# An antibody Fv against a Galdieria mitochondrial translocase subunit

An arginine on a helix, met by a glutamate and two tyrosines from the antibody, was the most distinctive residue of this site. The target was a mitochondrial import inner membrane translocase subunit from Galdieria. All structures and changes in binding described here came from computation, not experiment.

Target sequence: MSTTNNYSSSSLSNEELMERFQRQMQLQYSQNVLETVTDKCFHKCIASPSSTLSTNEKECLQRCMDRFVEAMNLVGKTLAEKSS

Starting Fv: VH: QVQLVESGGGVVQPGRSLRLSCAASGFTFSSREMHWVRQAPGKGLEWVAIISKAGSLKYYADSVKGRFTISRDNSKNTLHLQMNSLRAEDTAIYYCARDLYYYNPVFYSYGMDVWGQGTTVTVSS VL: QSVLTQPPSVSEAPRQRVTISCSGSSSNLIGHTVNWYQQFPGKAPKLLIYYNKDRPSGVSDRFSGSKSGTSASLAISGLQSEDEAYYYCAATDPLKPSVVFGGGTKLTVL

Numbering runs sequentially along each chain. Antibody residues are labelled heavy or light, and all others belong to the target. Each step was compared with the parent sequence, the best design up to that point.

That arginine, R23, formed a salt bridge with heavy E33 and hydrogen bonds with heavy Y59 and heavy Y108. CDR-H2 gathered around E19, CDR-H3 lay against Y29, V33 and M72, and the light chain met D66, E70 and K77.

## The heavy-chain loops along the helices

Step 1 combined heavy A54P, Y59H and V106T, and predicted affinity fell sharply. Heavy A54 had made a backbone hydrogen bond to E19, heavy Y59 had bonded to R23, and heavy V106 had rested on Y29, S30, V33 and M72. The variant could not be placed reliably. Proline lacks an amide hydrogen, histidine is shorter than tyrosine, and threonine brings polarity to a greasy patch, so any of them could have been responsible.

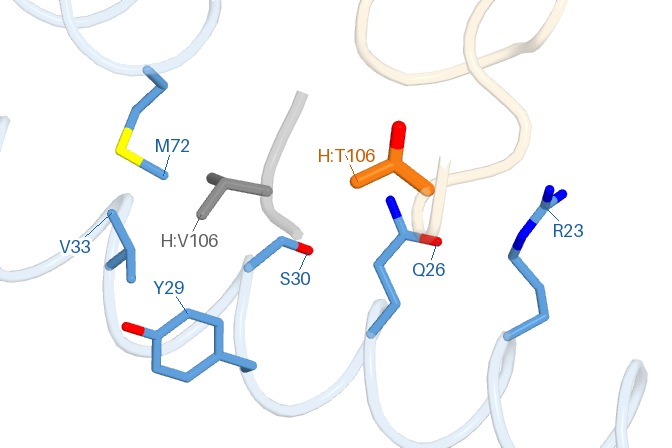
Heavy V106T on the parent's pose near Y29, S30, V33 and M72, with the old side chain gray, the new one orange and target residues blue. Dashes in these pictures mark polar contacts in a single prediction; the description keeps to bonds found in a majority of the models.

With heavy P105R in step 2, predicted affinity held steady. The proline's packing against Y29 and M72 gave way to a backbone hydrogen bond to Q26. Heavy Y103 reached K77 and A80, while heavy V106 left V33, suggesting a loop that rearranged with gains and losses in balance.

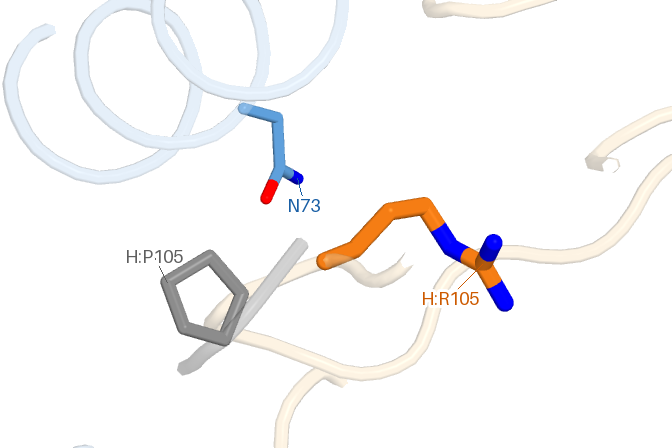
Heavy P105R near N73, with the old binder laid onto the new pose.

Step 3, heavy Y101F, was level with the parent sequence by the score. The ring still lay against A80 and now also touched S84, so the hydroxyl appeared dispensable.

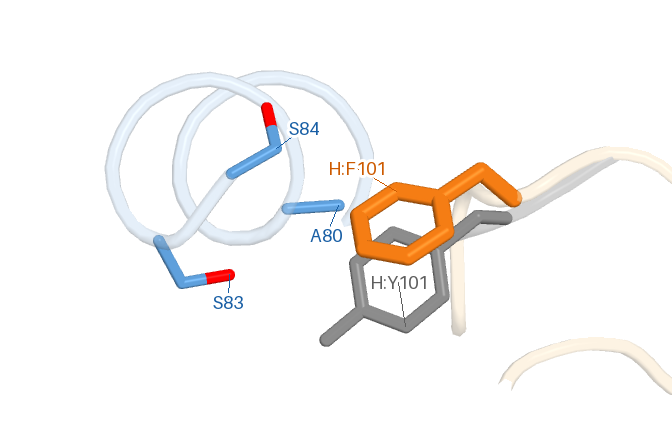
Heavy Y101F beside A80, S83 and S84.

Heavy S56G, Y101P and N104G, made together in step 4, left predicted affinity about the same. The glycine at heavy 56 lost serine's side-chain bond to E19 but made backbone bonds to E19 and R20. Heavy 101 let go of A80, which heavy Y103 picked up. Heavy 104 lost its contacts with Q26, M72 and N73, and heavy S109 also released N73. None of the lost contacts seemed indispensable.

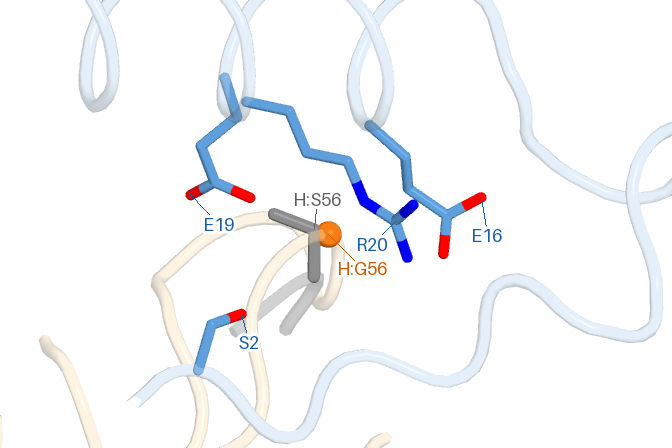
Heavy S56G with E16, E19 and R20.

In step 5, heavy S109K lowered predicted affinity. The serine had hydrogen-bonded to N73, and the lysine variant had no dependable pose. Since that bond had vanished without a net cost in step 4, lysine's length or charge was the likelier problem.

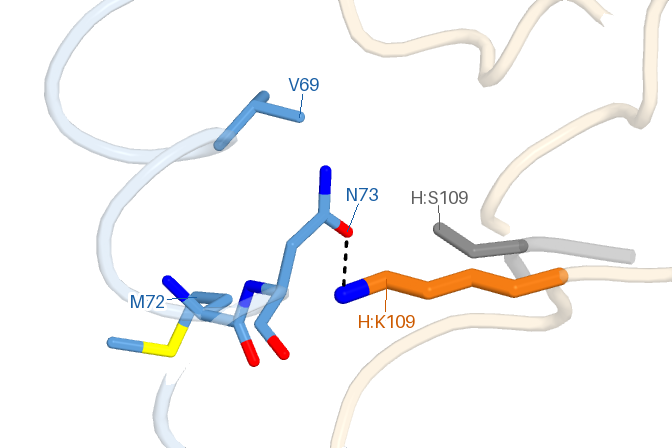
Heavy S109K near V69, M72 and N73.

Step 6 paired heavy A54R with light T33I, and predicted affinity hardly moved. The arginine kept the backbone bond to E19 and packed against E15 and E19, but formed no salt bridge with either. The isoleucine gave up threonine's hydrogen bond to N73 and only grazed V69 and N73. Nothing had yet been carried forward.

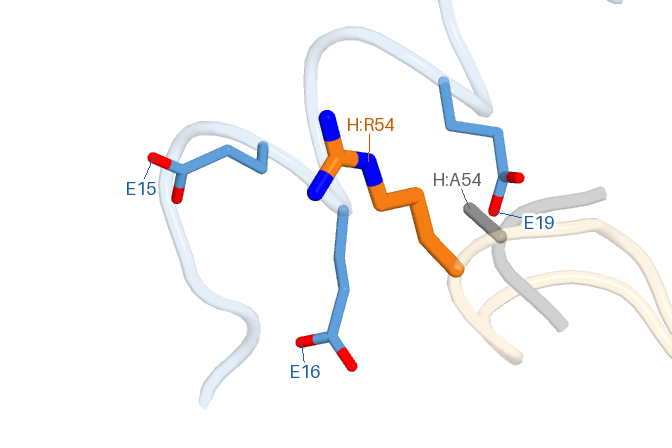
Heavy A54R beside E15, E16 and E19.

## The light chain at D66 and E70

Light L29F and K53R, in step 7, raised predicted affinity, and both entered the parent sequence. The phenylalanine, like the leucine before it, only brushed D66. The lysine had lacked a stable contact, whereas the arginine formed a salt bridge with E70, despite the target's positively charged R67 nearby. That bridge was a plausible contributor, but the substitutions were never separated, and light K53 had reached E70 in steps 3 and 6 without an overall gain.

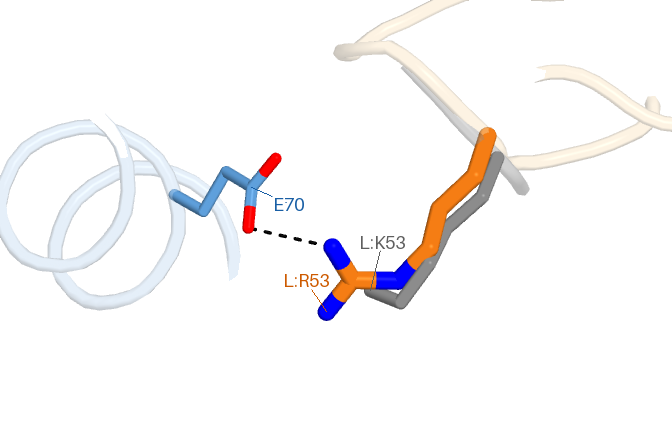
Light K53R and E70.

Step 8 tried light G31D, which was inferior by the score. The glycine's backbone hydrogen bond to D66 disappeared, and the aspartate made only glancing contact with L34 and V69. A carboxylate so near D66 was probably repelled, or simply lacked room. Farther away, heavy A54 lost its packing against E15 and E19.

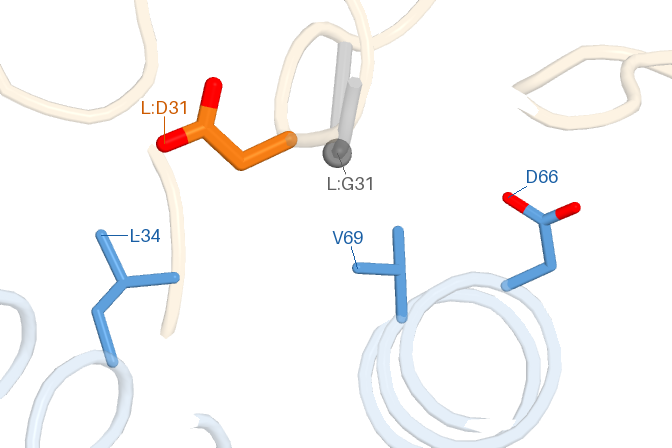
Light G31D among L34, D66 and V69.

## CDR-H3 and CDR-L3 at the hydrophobic patch

Step 9 brought together heavy Y101F, heavy P105R and light P94L. Predicted affinity rose, and all three were kept. The leucine packed against V69, where the proline had made no lasting contact. Heavy F101 left A80, and heavy R105 lay against L79, replacing the proline's faint contacts with Q26, Y29 and G76. Heavy F107 also gained S30 and L34.

Better coverage of nonpolar surface could explain the rise. Both heavy substitutions had been neutral alone, which pointed toward the leucine, but those tests used an earlier parent sequence and light P94L was never tried by itself.

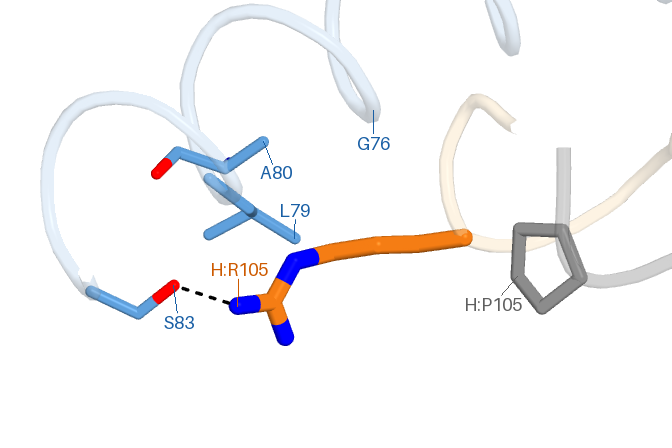
Heavy P105R with G76, L79, A80 and S83.

Heavy N104S, step 10, was superior by the score and joined the parent sequence. The asparagine had packed against and hydrogen-bonded to N73, while the serine made no persistent target contact. The only gain was light I30 against M65, so the contacts did not really explain the result. A smaller residue may have eased the loop's fit, although glycine here had brought no net benefit in the step 4 combination.

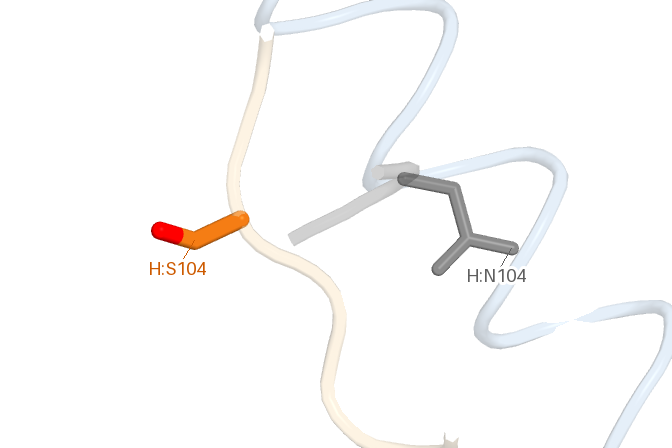
Heavy N104S, with the old binder laid onto the new pose and no target residue close enough to draw.

## Around R23 and E19

Predicted affinity dropped steeply with heavy E33W in step 11. The glutamate had formed the salt bridge to R23, and with tryptophan no convincing pose emerged. The substitution removed the complementary charge and added a bulky ring, and either could have disrupted the site.

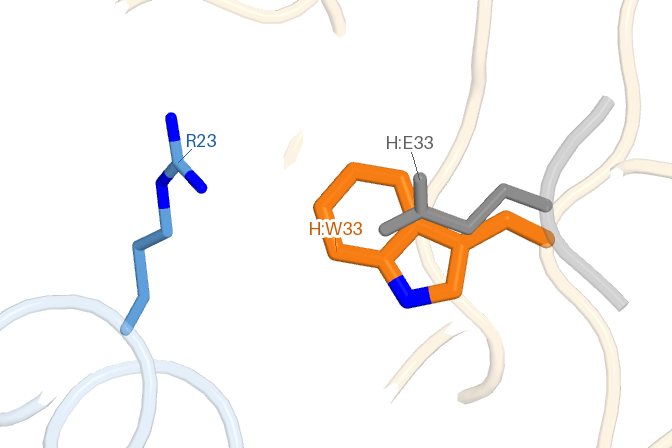
Heavy E33W and R23.

Step 12, heavy L57N, was far inferior by the score. Leucine had packed against both R20 and R23, whereas asparagine retained only R23. An arginine's stem offers nonpolar surface, which leucine presumably covered better than a polar amide could. Heavy Y59 and Y108 regained hydrogen bonds to R23, but these did not compensate.

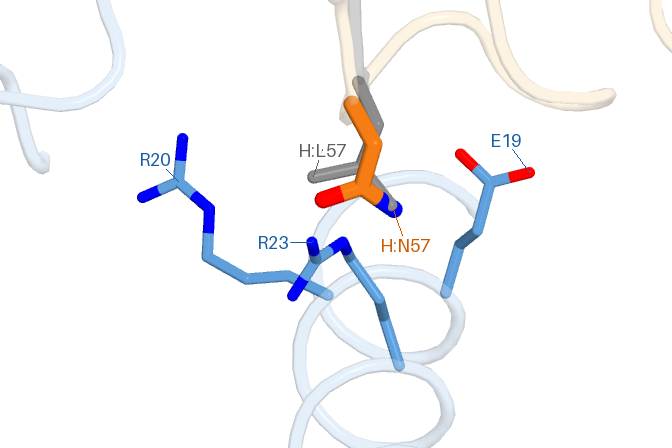
Heavy L57N with E19, R20 and R23.

Heavy S56D, heavy Y103N and light S26R made up step 13, and predicted affinity fell a long way. Heavy S56 had hydrogen-bonded to E16, E19 and R20, heavy Y103 had covered G76, K77 and A80, and light S26 had merely skimmed Q62. The variant's pose was too uncertain to read. An aspartate beside two glutamates and the loss of an aromatic ring were both reasonable suspects, though neither was isolated.

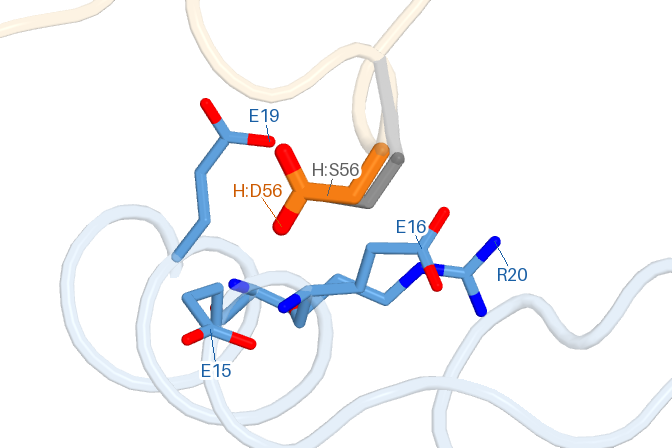
Heavy S56D on the parent's pose, near E15, E16, E19 and R20.

For step 14, heavy Y59R, Y102N and Y108F, predicted affinity declined. Heavy 59 lost its slight contact with R23, and heavy 102 no longer packed against A80. Heavy F108 extended its packing from R23 to Q26 and L27, but light G31 lost its bond to D66 and light D54 its salt bridge to K77. The cost could not be assigned to one substitution.

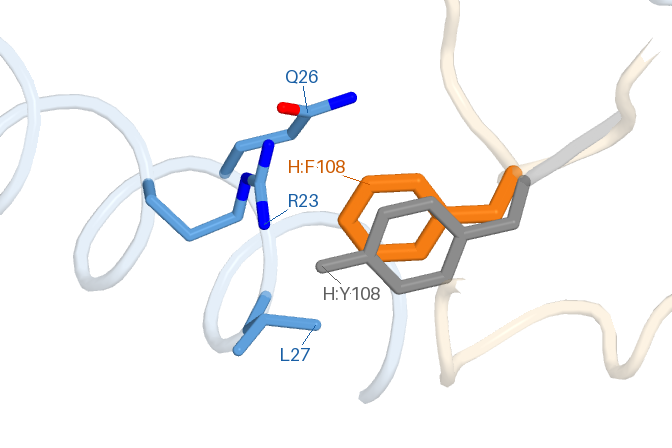
Heavy Y108F against R23, Q26 and L27.

## CDR-H3 beside Q26

Step 15 made heavy R105K, and predicted affinity fell. Both residues formed the same backbone hydrogen bond to Q26, and the only loss was the bond from light N52 to E70. The local contacts offered no explanation, particularly as proline and arginine had been comparable in step 2.

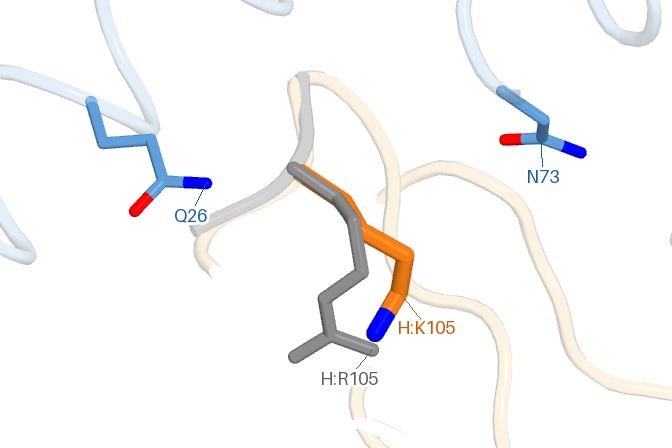
Heavy R105K with Q26 and N73.

## The whole interface

The best design came from step 10 and carried heavy Y101F, N104S and P105R with light L29F, K53R and P94L. Its predicted affinity was far above that of the start, and its interface was modelled with moderate confidence.

Final Fv: VH: QVQLVESGGGVVQPGRSLRLSCAASGFTFSSREMHWVRQAPGKGLEWVAIISKAGSLKYYADSVKGRFTISRDNSKNTLHLQMNSLRAEDTAIYYCARDLFYYSRVFYSYGMDVWGQGTTVTVSS VL: QSVLTQPPSVSEAPRQRVTISCSGSSSNFIGHTVNWYQQFPGKAPKLLIYYNRDRPSGVSDRFSGSKSGTSASLAISGLQSEDEAYYYCAATDLLKPSVVFGGGTKLTVL

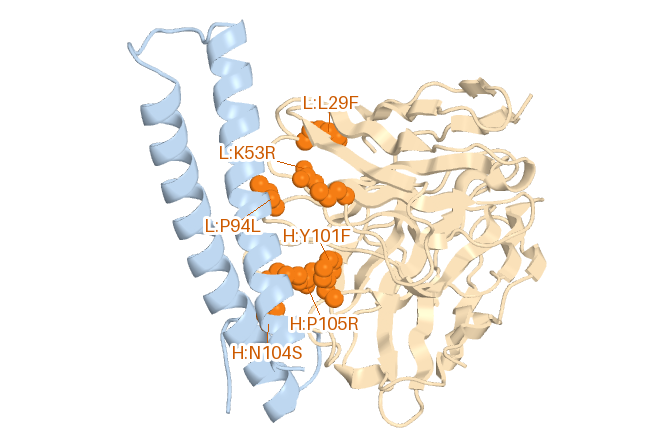
The final complex, with the target pale blue, the binder pale orange and side chains that differ from the start as orange spheres.

The predictions favored meeting R23 with an acid at heavy 33 and covering R20 and R23 with leucine at heavy 57, the two positions where single substitutions cost most. Around E19, they favored keeping CDR-H2's hydrogen bonds, many made through the backbone. Nonpolar side chains at heavy 106 and 107 and light 94 and 95 covered the patch around V33, L34, V69 and M72, while tyrosines at heavy 102 and 103 covered A80. The favored light chain supplied complementary charges: light K67 for D66, light R53 for E70 and light D54 for K77.

The predictions also preferred glycine at light 31, serine at heavy 104 and arginine over lysine at heavy 105. They argued against tryptophan at heavy 33, asparagine at heavy 57, aspartate at light 31 and lysine at heavy 109. Proline at heavy 54, aspartate at heavy 56 and threonine at heavy 106 were also suspect, though they were seen only in combinations.